# Minibinder substitutions against a bacterial polyketide cyclase/dehydrase

The target was a bacterial protein annotated as a polyketide cyclase/dehydrase, possibly one domain of a longer chain. Its binding site ran along the helices and loop near the N-terminus and onto a short stretch of strand and loop just beyond.

Target sequence: MNAAEQATNLELTSKIATVVNLFKSEFPDARSDLKPWTNDPDTRELVDPDSIDIGFHFPGVSRSLQSRSILVQIRFHEDPLNGDRACIGVEAAGFDHRGKQWRLSTVENWSFVGAVQPSPEVGEKLKSFCREIIRVFNQPTAPE

Starting minibinder, 63 residues: DEDIIRMFLRFLEIYIEWLNEGGDDIDAFRRRVWIDFEDEEEDEEFQELFRIFIRLFESNRFQ

Predicted complex (target, then binder):
């Protein structure tokens, strides 16, 4: 769900800010969005209630990213015994005026899928970004 | 506690708004936080949150 709805404690709030910092360091023209999903009842039913979702928007379509907006979804699995959550992966999707152009999932195979994809160099930056997110959410004492 | 949850979100919103405007002037960030959290200044959890975010800014300067 929207990152704004997940910012309920010190750990989650600081880790969300860390993700935003990581993305902006690679893509400084991006504007971050804590509420990529609208508060529409139909949209809310389709949103993963356990994910942390952050939008990133560019002034125009980025040729290197082949998108104007990127949705980042951080996926978790809750331990049924104690309710602790572990990050199981990160998914990223690129959008423009034609809709979803590409998807990257670290839960699946770390490959880009879609009609138009980021350049190879930028694709590796996105994969590195996803690796750092996983490290951040699975390392409570990591430097931030 | 609803007030504590509201603090975390509002702090994060201020940070994101400041970053979206450039995020170069850390004193501007401090002033924006001060305006919204004047009554929480002595709160230990607020102080820890603030220290963490300043450290995040400092680490981002290597980019």
């Amino acid at each position: 769900m929207n990152a704004a709805e997940q910012a309920t404690n010190l750990e989650l709030t600081s880790k969300i800010a860390t993700v935003v910092n990581l993305f902006k360091s690679e893509f400084p023209d991006a504007r971050s969005d804590l509420k990529p999903w609208t508060n529409d009842p139909d949209t809310r039913e389709l949103v993963d209630p356990d994910s942390i979702d952050i939008g990133f928007h560019f002034p125009g379509v980025s040729r290197s990213l082949q998108s104007r907006s990127i949705l980042v979804q951080i996926r978790f699995h809750e331990d049924p015994l104690n309710g602790d959550r572990a990050c199981i992966g990160v998914e990223a999707a690129g959008f423009d005026h034609r809709g979803k152009q590409w998807r990257l999932s670290t839960v699946e195979n770390w490959s880009f899928v879609g009609a138009v994809q980021p350049s190879p160099e930028v694709g590796e930056k996105l994969k590195s970004f996803c690796r750092e997110i996983i490290r951040v959410f699975n390392q409570p004492t990591a430097p931030e | 506690d609803e007030d504590i949850i509201r603090m975390f979100l509002r702090f994060l919103e201020i940070y994101i708004e400041w970053l979206n405007e450039g995020g170069d002037d850390i004193d501007a960030f401090r002033r924006r936080v001060w305006i919204d959290f004047e009554d929480e200044e002595e709160d230990e959890e607020f102080q820890e949150l603030f220290r963490i975010f300043i450290r995040l800014f400092e680490s981002n300067r290597f980019q």

All structures and effects on binding described here were computed, and none was tested by experiment.

In the starting model, the binder's first helix lay across the site, from Ile5 against target Thr8 to Asn20 against target Arg31 and Ser32. Its third helix covered target Leu10, Thr13, Ser14, Ala17 and Thr18. Each round was built on the current lead, the best design up to that point, and compared with it. All substitutions were in the binder.

## Round 1: Leu9Met and Leu49Ile

Judged against the starting design, the variant with Leu9Met and Leu49Ile had a looser predicted hold on the target. In the first helix, Met9 lay against target Glu5 and Ala7, where leucine had met Ala4. In the third, Ile49 lost leucine's contact with target Leu10, and binder Phe8 also left target Thr13. Reduced hydrophobic packing may explain the result, though neither substitution was tested alone.

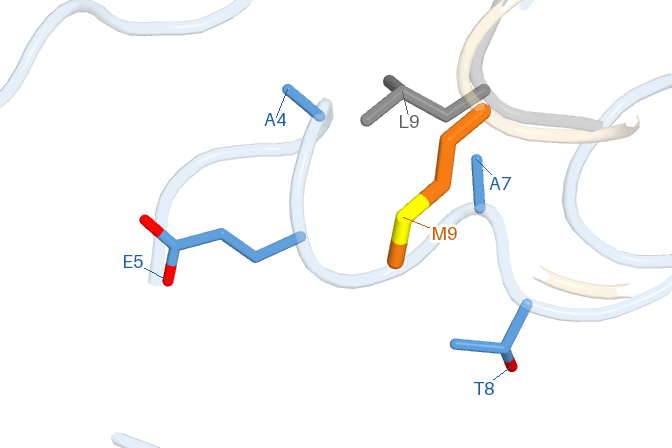
Leu9Met near target Ala4, Glu5, Ala7 and Thr8, with the old side chain in gray, the new one in orange and target residues in blue. Throughout, dashed lines are the polar contacts of just the one model drawn; the description keeps to bonds found in a majority of the models.

## Round 2: Leu9Arg

Leu9Arg was predicted to favor binding, and the variant became the current lead. Arginine gave up leucine's contact with target Ala4, packed against Glu5 and Ala7, and hydrogen-bonded to the Glu5 backbone. A long side chain with a hydrogen-bond donor at its tip probably suited this partly polar edge of the site.

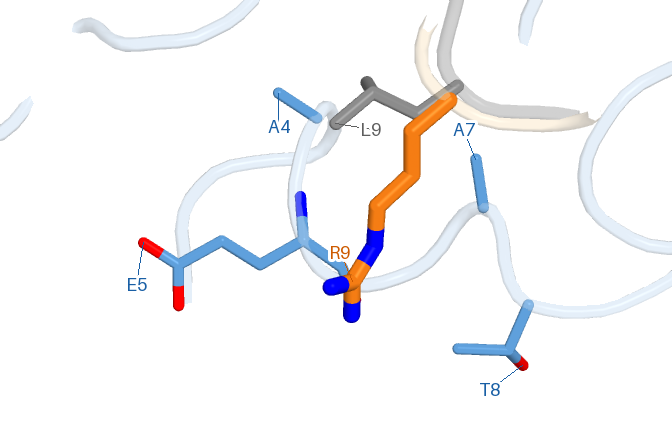
Leu9Arg beside target Ala4, Glu5, Ala7 and Thr8.

## Round 3: Glu48Arg and Asn60Ala

Carrying Glu48Arg and Asn60Ala, the design was expected to bind much more weakly than the current lead. Both sat in the third helix. Glu48 had grazed target Leu10, whereas arginine found no lasting partner, and position 60 shifted from target Asn21 to Thr18. Binder Phe8, Leu49 and Phe53 lost touch with target Thr8, Leu10 and Ser14, respectively, suggesting a wider change in seating.

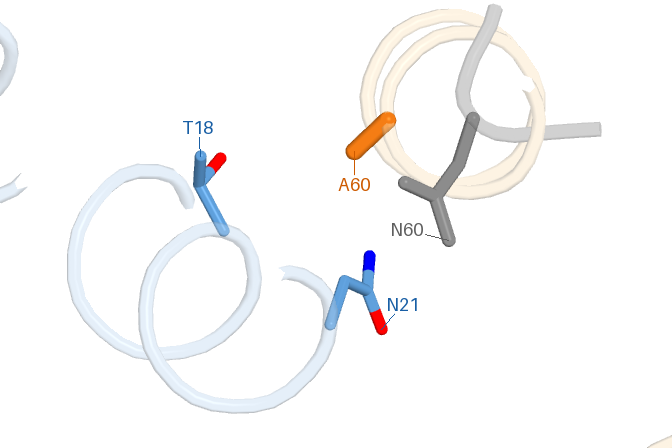
Asn60Ala near target Thr18 and Asn21, with the old binder laid onto the new pose.

## Round 4: Asn60Ala

In this binder, Asn60Ala alone reduced predicted binding. Alanine still touched target Asn21, as asparagine had, but binder Phe53 lost its contact with target Ser14. These small differences did not clearly explain the decline.

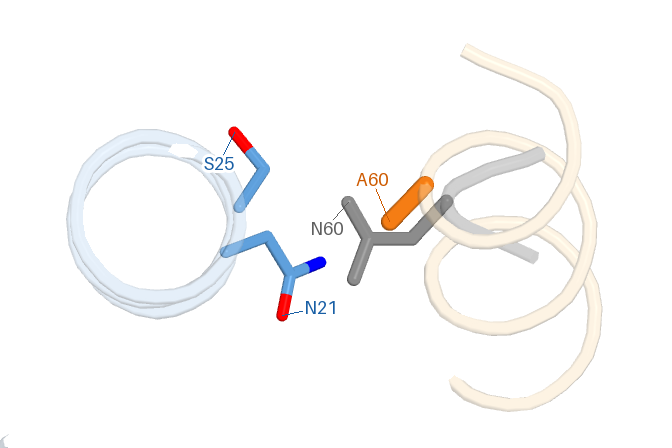
Asn60Ala beside target Asn21 and Ser25.

## Round 5: Phe8Leu, Tyr15Leu and Phe53Leu

Phe8Leu, Tyr15Leu and Phe53Leu together made what was probably a far worse binder in the model. Leu8 kept phenylalanine's partners, but Leu15, lacking a hydroxyl, lost the hydrogen bond to target Asn21. Leu53 moved from target Ser14 and Ala17 toward Leu10, and binder Asn20 lost its bond to the target Ser32 backbone. New contacts along the third helix apparently could not compensate for losing the aromatic rings.

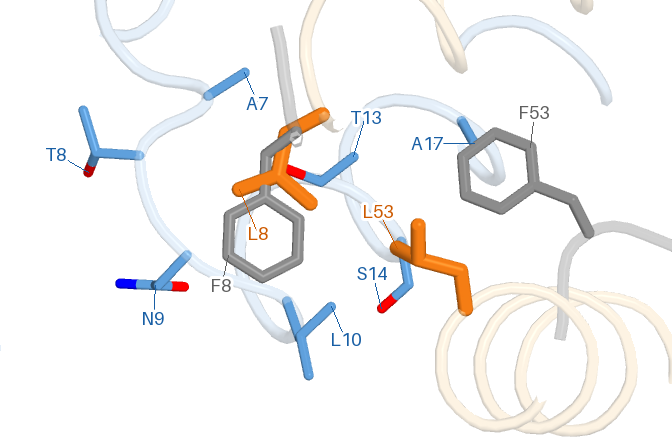
Phe8Leu and Phe53Leu with target Thr8, Asn9, Leu10, Thr13, Ser14 and Ala17.

## Round 6: Leu12Phe and Leu19Gln

With Leu12Phe and Leu19Gln, the predicted hold was far looser than the current lead's, and no reliable binding pose emerged. Leu12 had nestled among target Thr13, Ile16, Ala17 and Leu34, while Leu19, further along the first helix, only brushed Val20, Asn21 and Lys24. A ring may have been too bulky for the hollow at position 12, although the glutamine could also have contributed.

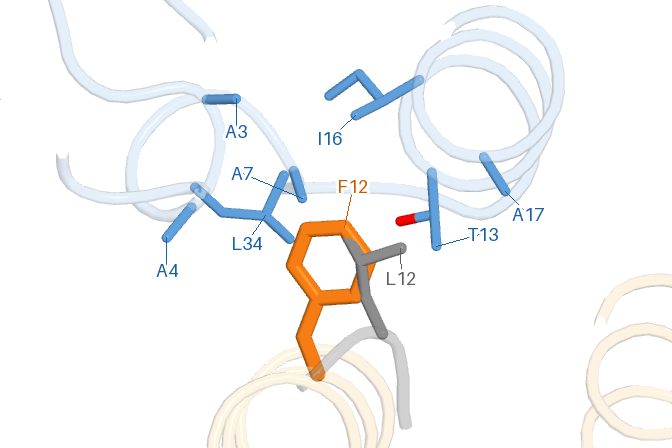
Leu12Phe among target Thr13, Ile16, Ala17 and Leu34.

## Round 7: Arg9Leu, Tyr15Asn and Asn20Ser

Arg9Leu, Tyr15Asn and Asn20Ser strongly disfavored predicted binding, leaving the binder without a dependable placement. The original first-helix residues had hydrogen-bonded to target Glu5, Asn21 and Ser32, respectively. Leucine has no side-chain donor, and the other replacements may have been too short to reach their partners.

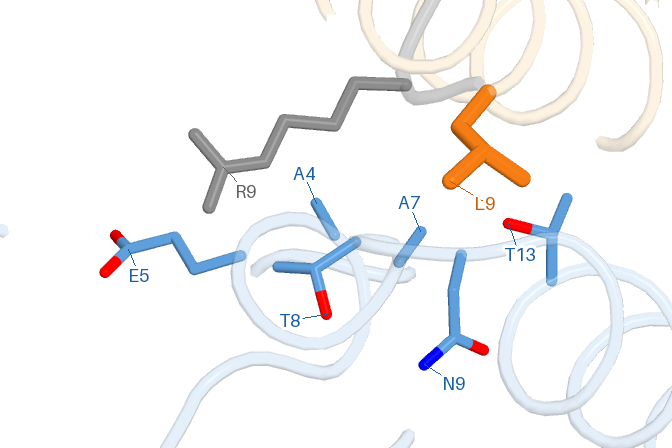
Arg9Leu near target Ala4, Glu5 and Ala7, with the variant laid onto the earlier design's pose.

## Round 8: Gly22Pro, Leu49Phe and Phe53Tyr

Carrying Gly22Pro, Leu49Phe and Phe53Tyr, the design was predicted to be a much weaker binder, and its pose was uncertain. Gly22 had sat in a loop, just reaching target Lys24. Leu49 had covered target Leu10, and Phe53 had covered Thr13, Ser14 and Ala17. Proline could have strained the loop, or the larger side chains could have crowded the target helix.

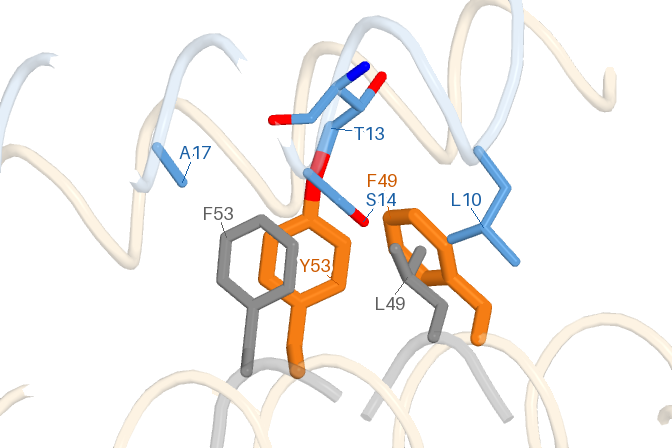
Phe53Tyr and Leu49Phe facing target Leu10, Thr13, Ser14 and Ala17.

## Round 9: Ile5Thr, Tyr15Leu and Asn60Ser

Ile5Thr, Tyr15Leu and Asn60Ser sharply reduced predicted binding. Thr5 still met target Thr8, but Leu15 retained only Ala17, losing Asn21. Ser60 gained a hydrogen bond to that asparagine, and the backbone of binder Leu19 gained one to target Lys24. These apparently did not offset the missing tyrosine and the packing lost by binder Arg9, Ile52 and Phe53.

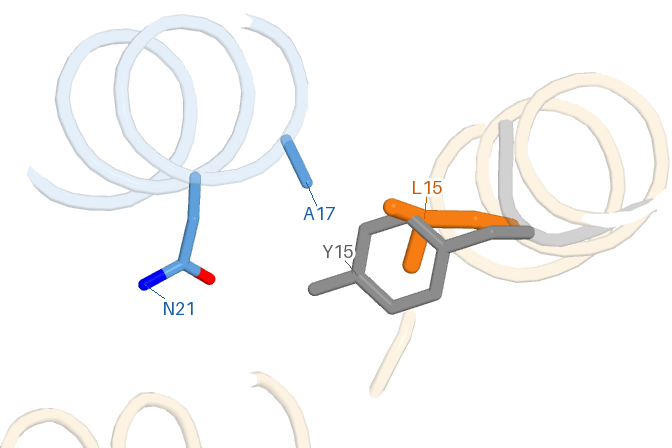
Tyr15Leu beside target Ala17 and Asn21.

## Round 10: Glu44Pro and Ile52Thr

Glu44Pro with Ile52Thr gave what was probably a better binder by prediction, and it became the current lead. Both were in the third helix. Position 44 had no lasting target contact before or after, and the smaller, more polar Thr52 still rested on target Leu10. Binder Phe8 lost its contact with target Thr13, so the contacts offered no explanation for the gain.

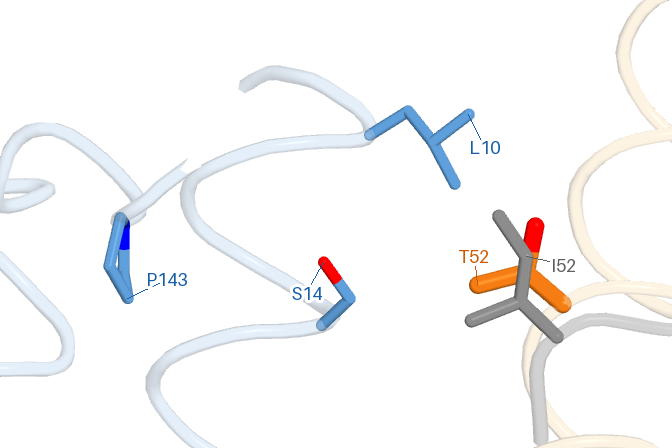
Ile52Thr near target Leu10, Ser14 and Pro143.

## Round 11: Phe8Ala and Leu19Phe

Against the current lead, the variant with Phe8Ala and Leu19Phe had a far looser predicted hold and no trustworthy pose. Phe8 had spread over target Thr8, Asn9 and Leu10, a surface that a methyl group could hardly cover. Added bulk at position 19, previously in light contact with target Val20, Asn21 and Lys24, may also have mattered.

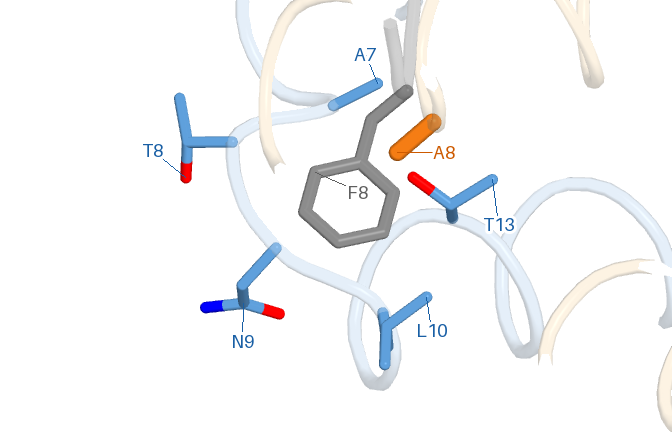
Phe8Ala with target Ala7, Thr8, Asn9, Leu10 and Thr13.

## Round 12: Ser59Glu and Asn60Ala

Ser59Glu and Asn60Ala had a roughly neutral influence on predicted binding and were not carried forward. Neither residue at position 59 engaged the target steadily. Ala60 rested against target Asn21, which asparagine had only skimmed in the current lead, and binder Phe8 regained target Thr13. The contrast with round 4 suggested that the effect of Ala60 depended on the surrounding sequence.

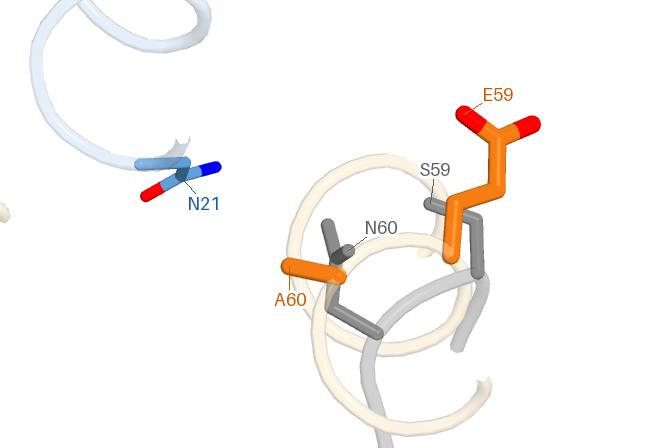
Asn60Ala and Ser59Glu near target Asn21.

## Round 13: Glu48Tyr and Phe53Trp

Carrying Glu48Tyr and Phe53Trp, the design was expected to bind far more weakly. Tyr48 lost the contact that glutamate had made with target Leu10. Trp53 kept target Thr13 but traded Ser14 and Ala17 for Leu10. Binder Leu49 left target Leu10, Leu56 moved onto it, and Phe57 took over target Ser14 and Ala17. The larger rings seem to have displaced the third helix.

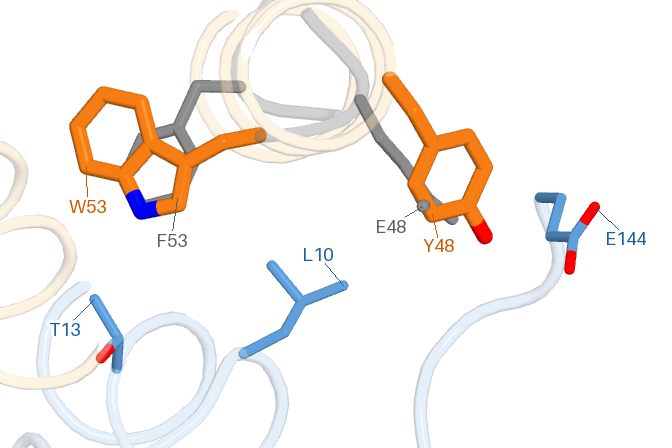
Phe53Trp and Glu48Tyr near target Leu10, Thr13 and Glu144, with the old binder laid onto the new pose.

## Round 14: Phe8Leu, Leu12Tyr and Asn20Pro

Phe8Leu, Leu12Tyr and Asn20Pro greatly reduced predicted binding, and the model settled on no convincing pose. Leucine offered less surface to target Thr8, Asn9 and Leu10, while tyrosine may have overfilled the hollow by target Ile16 and Leu34. Proline removed the side-chain amide from a residue that had bonded to target Arg31 and Ser32, and could also have distorted the first helix.

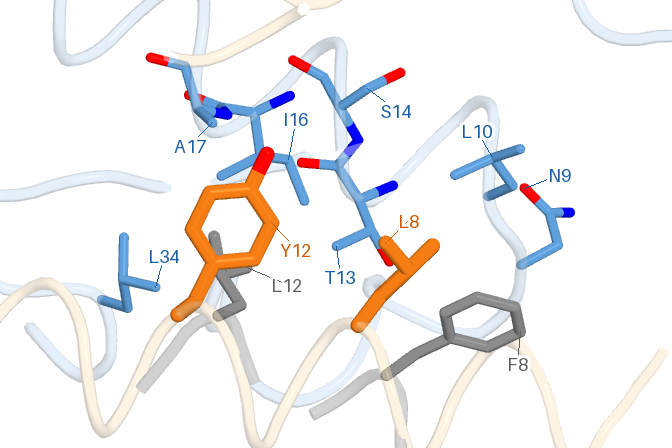
Leu12Tyr and Phe8Leu near target Leu10, Thr13, Ile16 and Leu34, with the variant laid onto the earlier design's pose.

## Round 15: Ile16Leu, Glu48Asp and Leu49Phe

Ile16Leu, Glu48Asp and Leu49Phe yielded a much worse predicted binder that could not be placed reliably. Ile16 had fitted against target Val20, Ser32 and Leu34, where leucine's different branching may have been awkward. Glu48 and Leu49 had both touched target Leu10, so shortening one and enlarging the other could equally have been responsible.

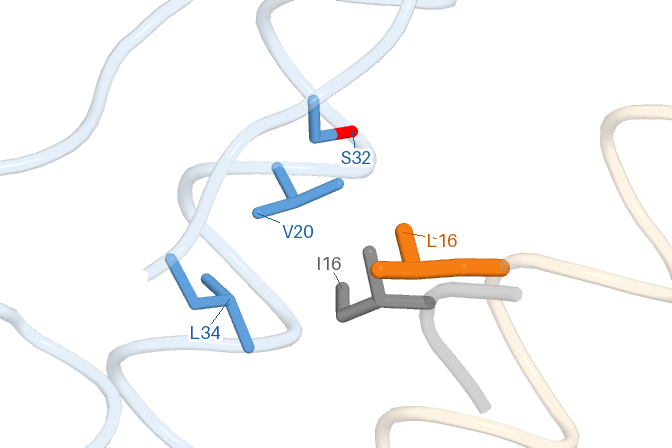
Ile16Leu facing target Val20, Ser32 and Leu34.

## Round 16: Glu2Pro, Tyr15Leu and Ile16Val

With Glu2Pro, Tyr15Leu and Ile16Val in the first helix, the predicted hold was looser than the current lead's. Position 2 stayed clear of the target, and Val16 kept all of isoleucine's partners. Leu15 again lost the hydrogen bond to target Asn21, and binder Arg9 let go of target Glu5 and Ala7. These losses probably outweighed new packing by binder Leu19 on target Val20 and Asn21.

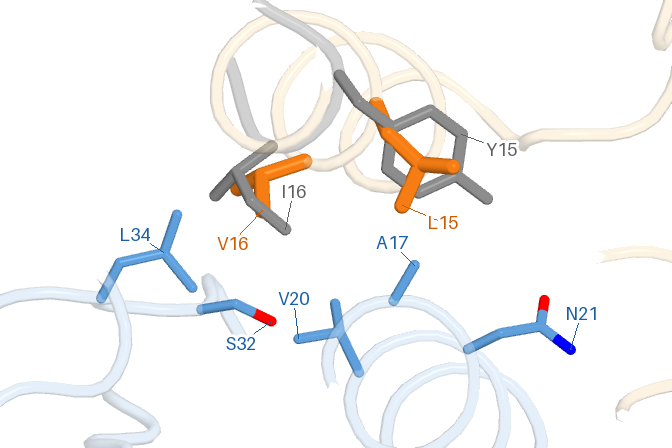
Ile16Val and Tyr15Leu with target Ala17, Val20, Asn21, Ser32 and Leu34.

## Round 17: Ile5Val, Tyr15His and Glu48Asp

Ile5Val, Tyr15His and Glu48Asp heavily disfavored predicted binding, and no credible pose was found. Each shortened a side chain that had reached the target: Ile5 at Thr8, Tyr15 at Ala17 and Asn21, and Glu48 at Leu10. Histidine can hydrogen-bond, but may have lacked tyrosine's reach.

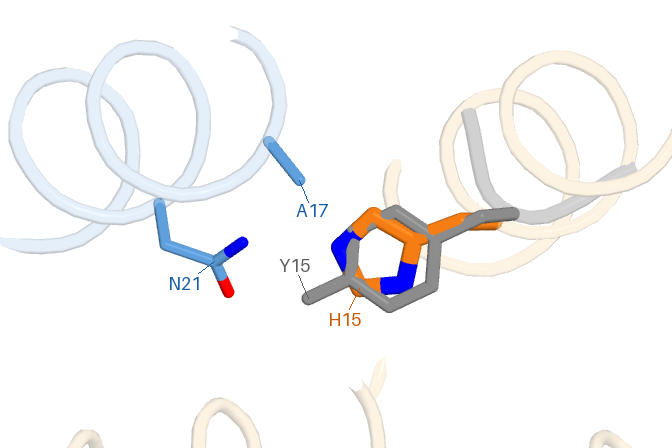
Tyr15His beside target Ala17 and Asn21.

## Round 18: Ile16Val, Asp24Arg and Asn60Ala

Carrying Ile16Val, Asp24Arg and Asn60Ala, the design was predicted to be a stronger binder and became the current lead. Val16 preserved the packing on target Val20, Ser32 and Leu34, and loop position 24 remained without a steady partner. Ala60 settled against target Asn21, which also gained packing from binder Phe62 and a hydrogen bond from the Leu56 backbone. Binder Phe8 recovered target Thr13. A closer fit around Asn21 may have helped, but no single substitution could be credited.

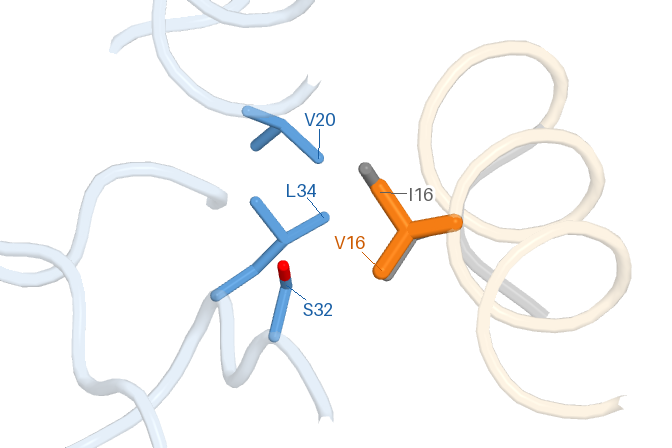
Ile16Val against target Val20, Ser32 and Leu34.

## The final design

The round 18 variant was the best overall, with a confidently modeled interface and far better predicted binding than the start. It carried Leu9Arg, Ile16Val, Asp24Arg, Glu44Pro, Ile52Thr and Asn60Ala.

Final sequence: DEDIIRMFRRFLEIYVEWLNEGGRDIDAFRRRVWIDFEDEEEDPEFQELFRTFIRLFESARFQ

In its model, binder Arg9 hydrogen-bonded to the backbone of target Ala4 while still packing on Glu5. Binder Glu13 formed a salt bridge with target Lys35, and binder Phe62 lay against target Asn21, Lys24 and Ser25.

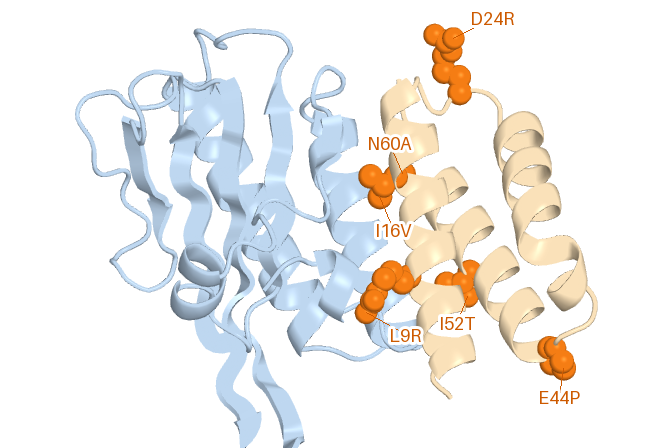
The final complex, with the target in pale blue, the binder in pale orange and side chains that differ from the start as orange spheres.

## What the target wants from a binder

The predictions favored a closely fitted hydrophobic core: binder Phe8 over target Thr8 to Thr13, Leu12 in the hollow by target Ile16 and Leu34, Leu49 on target Leu10, and Phe53 across target Thr13, Ser14 and Ala17. A β-branched isoleucine or valine suited position 16, facing target Val20 and Leu34.

Around this core, they favored polar groups with enough reach: binder Arg9 to the target's N-terminal backbone, Tyr15 to target Asn21, and Asn20 to target Arg31 and Ser32. Glutamate was preferred at position 48, threonine was accommodated at 52, and alanine at 60 varied with context.

The predictions argued against rings at positions 12 and 49, smaller residues at 8, and replacing Tyr15 or Phe53. Those changes always came with others, so their individual costs remained inferences. Of the substitutions retained, only Leu9Arg was shown to improve predicted binding on its own.